Reshaping a nanobody against a bacterial cell division protein

The nanobody covers a patch of helices and loops on its target, a bacterial cell division protein, where stretches from both ends of the chain meet. All structures and outcomes here are a model's predictions, plausible but untested by experiment.

Target sequence: MPRLQLEMEIDAPPEACFTLLRDPRLHKETVAIHEGEFALGQRVRFESRTFGIRQVLVVEVMEFDPPHRLTDTMISGTFREFHHTHEFTEHNGGTLMRDLVVWRSPLGPLGRLVDGLFLKRKLTMLITGRNLRLKALAESAV

Starting nanobody: DVQLQASGGGSVQAGGSLRLSCVASQNIRTFSFMGWYRQVPGSQRERVALILKNIIRAAGSVEGRFTISRDNAKNSIYLQMNNLKPEDSAVYYCRAFRRNDYWGQGTQVTVSS

Co-folded model of the target and the binder:
Amino acid sequence: MPRLQLEMEIDAPPEACFTLLRDPRLHKETVAIHEGEFALGQRVRFESRTFGIRQVLVVEVMEFDPPHRLTDTMISGTFREFHHTHEFTEHNGGTLMRDLVVWRSPLGPLGRLVDGLFLKRKLTMLITGRNLRLKALAESAV
Amino acid sequence: DVQLQASGGGSVQAGGSLRLSCVASQNIRTFSFMGWYRQVPGSQRERVALILKNIIRAAGSVEGRFTISRDNAKNSIYLQMNNLKPEDSAVYYCRAFRRNDYWGQGTQVTVSS
């Protein structure tokens, strides 16, 4: 089962990082968000383009433990399964942000290992970009 | 080495208003996070409002009634509290972050029926 774990140190408290994660403006690829900030049971729609094709992912927030943990799970999209856990842990006076993504490719297991590697690279790029934006905002002066 | 001094608390009748102030010993533009918290004895400290760069957020329980603001020239943040209710009675603390957390000593707010 494909999985991806990313870590990033942020010079801000977990509360700031978690607040930013919930802010719609961080998610520039989002066309619509289901009412306000992320909260338990809320559905969020993400849109992106891959090779010119619009892809839509709808997730539901299944775990909500501010300021430390939020898990969203796919309810509609091109994956067979998709889970994304966001963790914010106090570390060295700031925050260690961790992203754990677990998914199942739509193309099945054997002939789809190449697609799994491609998807892992794409997810790494997208999540790292978001995390750098979050870090920049969190570390900016008030 | 950062010091935060919270003030402006007091007693007020329900429906009244108070303005809390928090003065920092250093330039507040150097902090990445500032906020107001409150605590009732026997309970955990609760976030009331915060400021990040371009984001101002109030907790849902005080939304529309409390407003956080800042004055860079005075190295201060404020909490304007309107339409106060007895359940708003607590000790209010200001918080700032720059590599470490800094907390003020607190100021008591008491709202009577």

Numbering runs sequentially along each chain, with no antibody scheme. Changes are always in the binder, and each variant is compared with the reference, the best design so far.

1. Problem: What do phenylalanine in place of Leu52, lysine in place of Arg57, proline in place of Arg99 and leucine in place of Asn100 do to predicted binding? Solution: They weaken it, and no reliable pose emerges. In the reference, CDR2's Leu52 rests on target Ala16, Thr19 and Leu20, where a ring may be too bulky. Arg57 pairs with target Asp23 and Glu37, while CDR3's Arg99 touches target Asp11 and Asn100 contributes little contact.

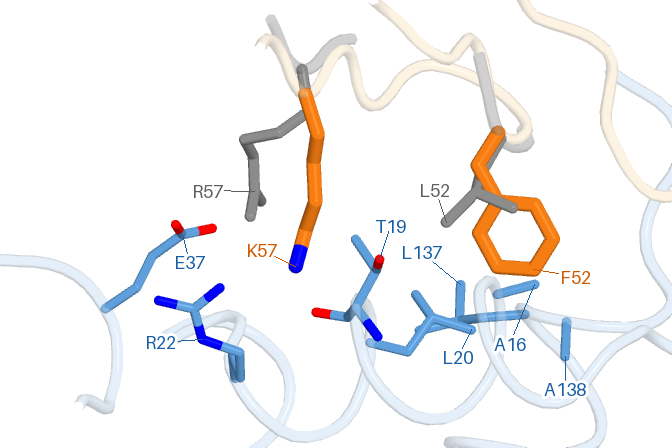
Phe52 and Lys57 overlaid on the reference pose near target Ala16, Thr19 and Glu37, with old side chains gray, new ones orange and target residues blue. Here and below, any dashes link polar atoms that lie close in one sampled model; the text counts only contacts that most of the models share.

2. Problem: Do tryptophan in place of Ile28, tyrosine in place of Ile55, glutamine in place of Arg57 and arginine in place of Phe97 make a better or worse binder? Solution: A worse one, the model predicts, with placement uncertain. Ile28 is peripheral, but Ile55 lies against target Leu20 and Asp23, and Phe97 covers target Ala12 and Pro13. Arginine may suit that nonpolar spot poorly.

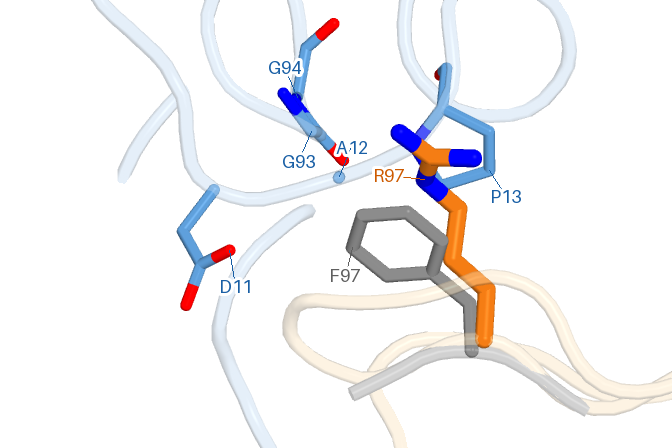
Arg97 overlaid on the reference pose beside target Asp11, Ala12 and Pro13.

3. Problem: The claim is that arginine in place of Ser32 and isoleucine in place of Leu52 improve binding. Agree or disagree? Solution: Disagree; predicted binding is worse, without a dependable pose. CDR1's small Ser32 sits against target Glu139, and arginine may not fit there. Isoleucine stays hydrophobic but branches nearer the backbone. Either change could be responsible.

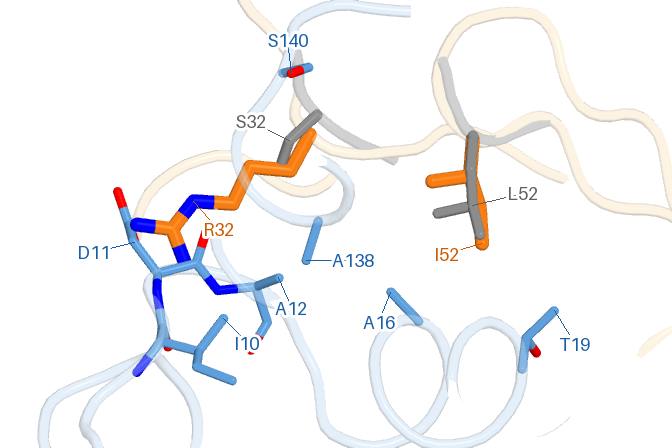
Arg32 and Ile52 overlaid on the reference pose near target Ala16, Thr19 and Ala138.

4. Problem: How is binding affected by serine in place of Phe33, phenylalanine in place of Ile51, leucine in place of Lys53 and lysine in place of Arg57? Solution: It is predicted to weaken, and the docking is unresolved. Serine removes the ring covering target Pro13 and Ala16, plausibly a costly loss. Ile51 and Lys53 normally meet the target's tail, at Val142 and Ser140 respectively.

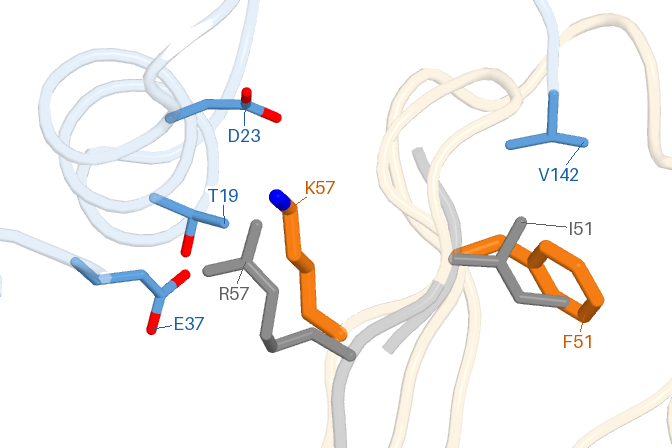
Lys57 and Phe51 overlaid on the reference pose near target Asp23, Glu37 and Val142.

5. Problem: Is the binder better or worse with isoleucine in place of Arg29, valine in place of Ile51, glutamine in place of Arg95 and isoleucine in place of Arg99? Solution: Worse, by prediction, with no trustworthy pose. CDR3's Arg95 forms a salt bridge with target Glu15 that neutral glutamine cannot reproduce, a possible cause. Arg29 only grazes the target's tail, while the other changes alter side chains touching target Val142 and Asp11.

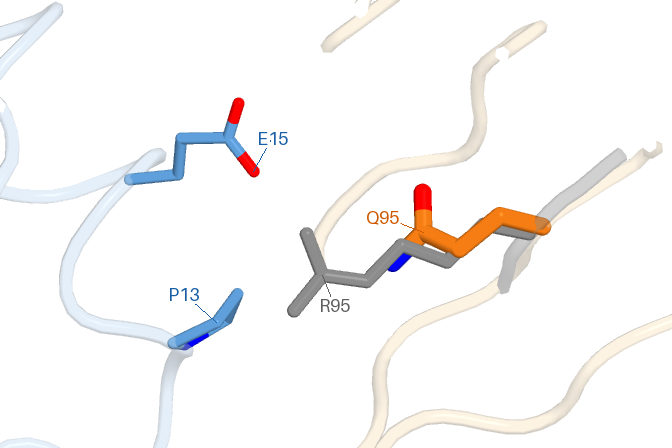
Gln95 overlaid on the reference pose beside target Pro13 and Glu15.

6. Problem: Threonine in place of Ile51 and glutamine in place of Arg57 give a better binder. Agree or disagree? Solution: Disagree; the model expects weaker binding and cannot settle on a pose. Threonine puts a polar group where isoleucine meets target Val142, and glutamine removes the charge facing target Asp23 and Glu37. Their effects cannot be separated.

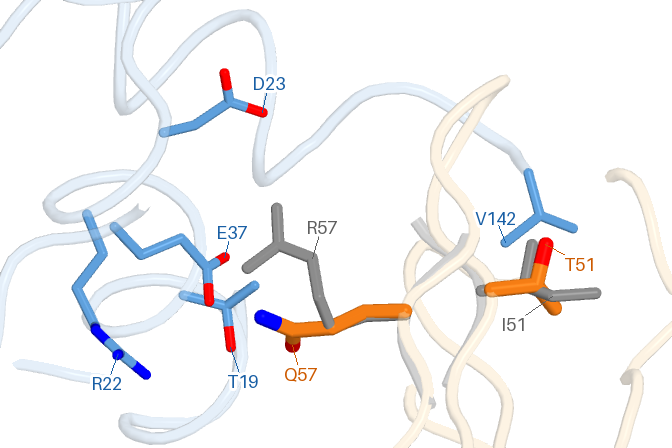
Gln57 and Thr51 overlaid on the reference pose near target Asp23, Glu37 and Val142.

7. Problem: What happens with alanine in place of Ile28, aspartate in place of Met34, valine in place of Ile51 and asparagine in place of Lys53? Solution: Predicted binding weakens, leaving the placement unclear. All these positions lie near the target's tail, though Ile28 and Met34 only brush it. Residue 34 here likely points into the nanobody's core, so a charge could disturb the fold.

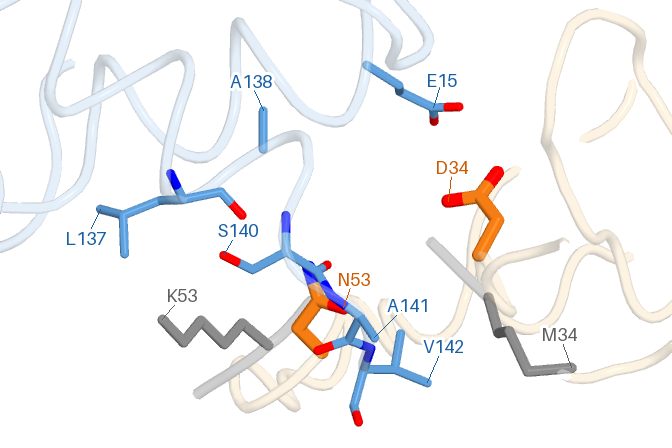
Asn53 and Asp34 overlaid on the reference pose near target Leu137, Ser140 and Val142.

8. Problem: Would you expect a better or worse binder from glycine in place of Arg57 and phenylalanine in place of Arg95? Solution: The model expects a worse one and offers no convincing pose. Neither replacement can form the arginines' salt bridges, to target Asp23 and Glu37 from position 57 and to target Glu15 from position 95. Which loss matters is unresolved.

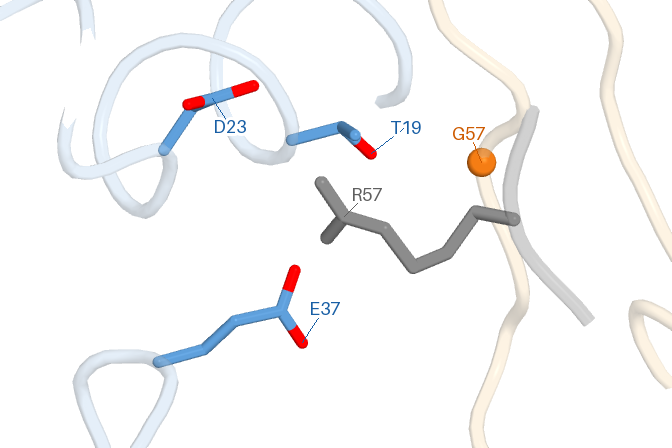
Gly57 overlaid on the reference pose near target Thr19, Asp23 and Glu37.

9. Problem: Leucine in place of Ser32, aspartate in place of Asn54, glutamate in place of Arg57 and tryptophan in place of Phe97 improve binding. Agree or disagree? Solution: Agree; predicted binding is far better, and all four changes enter the reference. Position 32 moves from target Glu139 to nonpolar Ala138. Position 57 trades its acidic partners for a salt bridge with target Arg22, Trp97 still covers target Ala12 and Pro13, and position 54 still makes no steady contact. Binder Ile56 gains a backbone hydrogen bond to target Arg22, and Lys53 bonds to the backbone of target Leu137, while Phe31 loses its bond to target Val142. A better-seated CDR2 may explain the gain, but no single change is isolated.

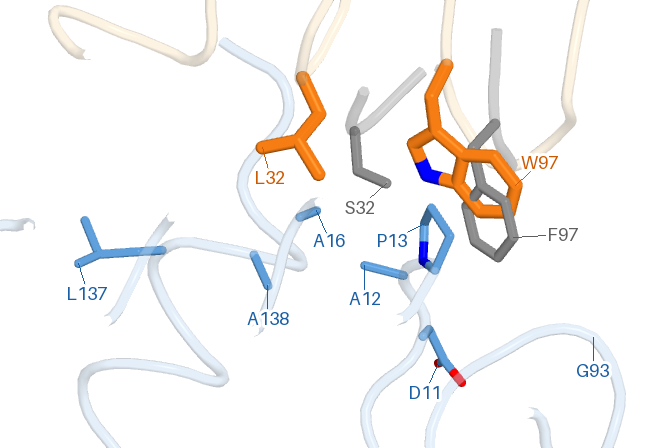
Leu32 and Trp97 with target Ala12, Pro13, Ala16 and Ala138.

10. Problem: What do threonine in place of Leu32, phenylalanine in place of Leu52, valine in place of Ile55 and proline in place of Ile56 do to binding? Solution: They weaken it greatly in the model, which finds no credible pose. Shorter side chains at 32 and 55 may loosen packing on target Ala138 and Thr19, and Phe52 may crowd the helix. Proline could disrupt the backbone that bonds to target Arg22.

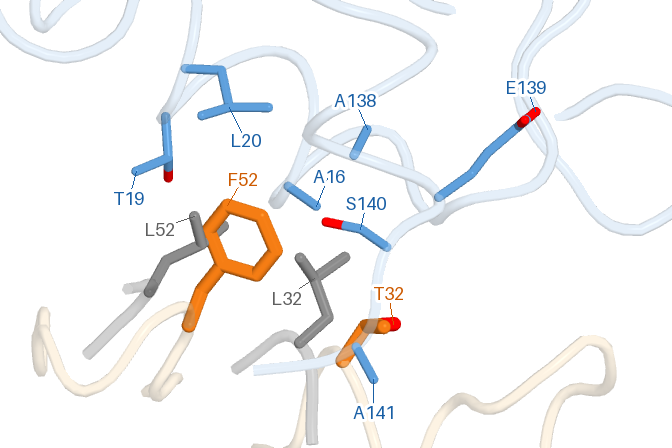
Phe52 and Thr32 with target Ala16, Thr19, Leu20 and Ala138.

11. Problem: Do leucine in place of Phe33 and valine in place of Leu52 make the binder better or worse? Solution: Better, by prediction, and this variant becomes the reference. Val52 keeps the contacts with target Ala16, Thr19 and Leu20, while position 33 shifts from target Pro13 to Glu15 and retains Ala16. Binder Leu50 now reaches target Glu15 and Lys53 hydrogen-bonds to target Ser140, though Glu57 packs less against target Arg22. Together, the smaller hydrophobic side chains may fit the helix more snugly.

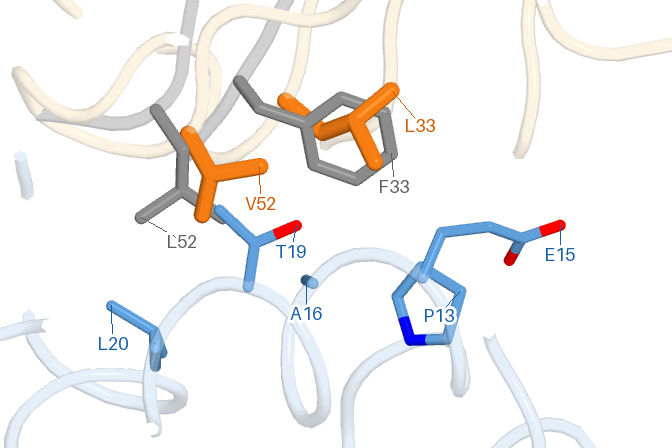
Val52 and Leu33 with target Glu15, Ala16, Thr19 and Leu20.

12. Problem: Arginine in place of Glu57 and phenylalanine in place of Trp97 strengthen binding. Agree or disagree? Solution: Disagree; predicted binding is worse. Arg57 touches target Phe38 but loses the salt bridge to target Arg22, whose charge it now shares. Phe97 keeps target Ala12 and Pro13 but misses Asp11, which tryptophan reaches in the current reference. The charge reversal seems the likelier cause.

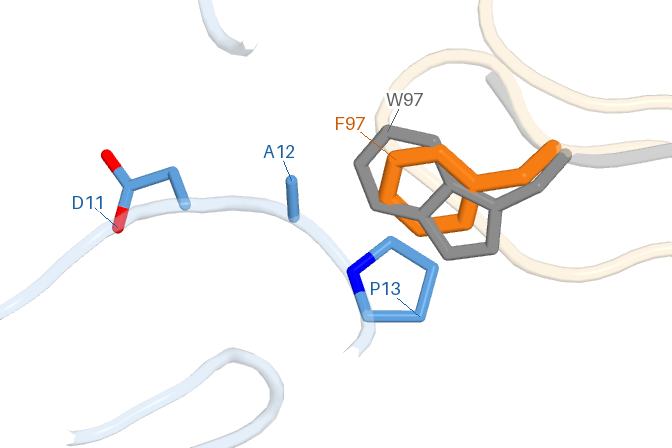
Phe97 with target Asp11, Ala12 and Pro13.

13. Problem: How does binding respond to serine in place of Thr30, leucine in place of Phe31, valine in place of Leu32 and glutamate in place of Val52? Solution: It is predicted to weaken sharply, with no reliable placement. Positions 30 and 31 only skim target Val142. More plausibly, glutamate buries a charge against target Ala16 and Leu20, or Val32 falls short of target Ala16 and Ala138.

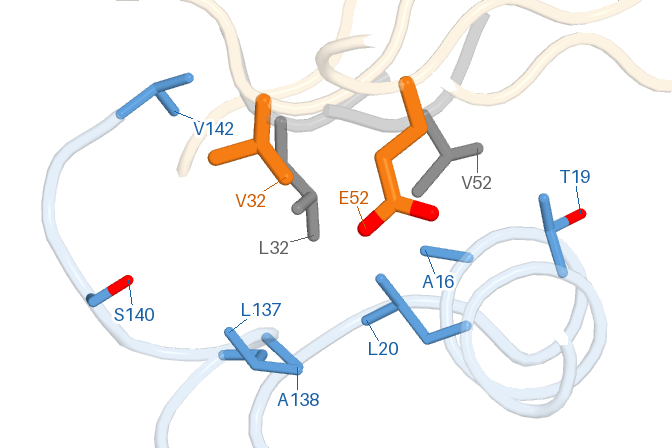
Glu52 and Val32 overlaid on the reference pose near target Ala16, Leu20 and Ala138.

14. Problem: Is the binder better or worse with leucine in place of Lys53, leucine in place of Ile55, glutamate in place of Ile56 and phenylalanine in place of Trp97? Solution: Neither; predicted binding stays comparable, and the reference stands. Leu53 gives up hydrogen bonds to target Leu137 and Ser140 but packs against Leu20 and Leu137. Leu55 keeps isoleucine's contacts, and Glu56 preserves the backbone bond to target Arg22. Phe97 again misses target Asp11, while binder Tyr37 and Arg95 gain contacts with target Glu15 and Pro13 respectively. Gains and losses may cancel.

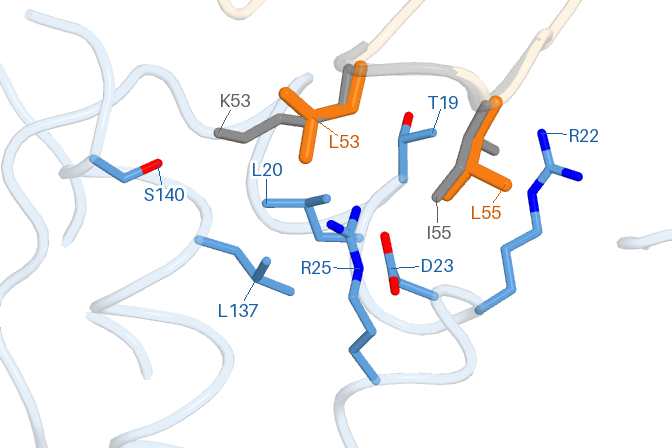
Leu53 and Leu55 with target Leu20, Arg22, Asp23 and Leu137.

15. Problem: Isoleucine in place of Thr30, serine in place of Leu33, alanine in place of Val52 and proline in place of Ile56 give a better binder. Agree or disagree? Solution: Disagree; predicted binding is far worse and the pose uncertain. Thr30 is marginal, but Ser33 and Ala52 strip away nonpolar bulk around target Ala16, probably leaving gaps. Proline may again distort the backbone beside target Arg22.

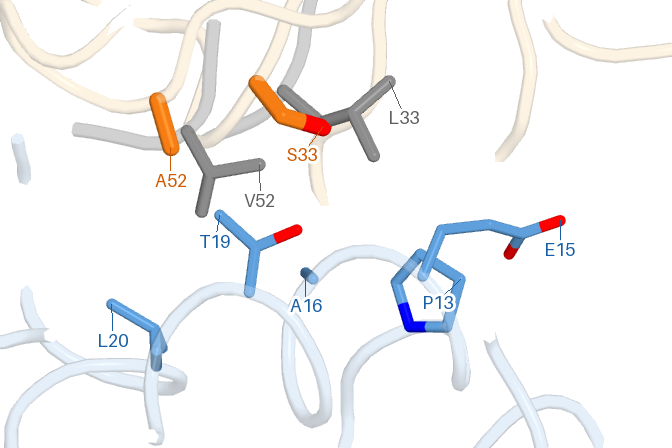
Ala52 and Ser33 overlaid on the reference pose near target Glu15, Ala16 and Leu20.

The best design overall is variant 11, carrying Leu32, Leu33, Val52, Asp54, Glu57 and Trp97. It is predicted to bind far better than the start, with moderate confidence in its interface.

Final nanobody: DVQLQASGGGSVQAGGSLRLSCVASQNIRTFLLMGWYRQVPGSQRERVALIVKDIIEAAGSVEGRFTISRDNAKNSIYLQMNNLKPEDSAVYYCRAWRRNDYWGQGTQVTVSS

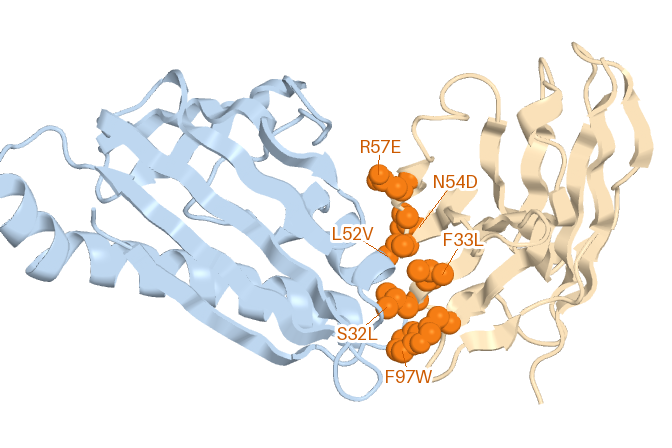
The final complex, with the target pale blue, the binder pale orange and side chains that differ from the start as orange spheres.

The predictions favor medium-sized aliphatic side chains at binder positions 32, 33, 52 and 55, covering target Ala16, Thr19, Leu20 and Ala138, and an aromatic ring at 97 over target Ala12 and Pro13. They favor complementary charges around this patch: Glu57 for target Arg22 and Arg95 for target Glu15. Position 53 appears to accept lysine or leucine beside target Leu137, and position 56 contributes through its backbone. Since changes always come in groups, the cautions are inferences: avoid aromatic, charged or tiny residues at 52, serine at 33, proline at 56, and removing the charge at 95.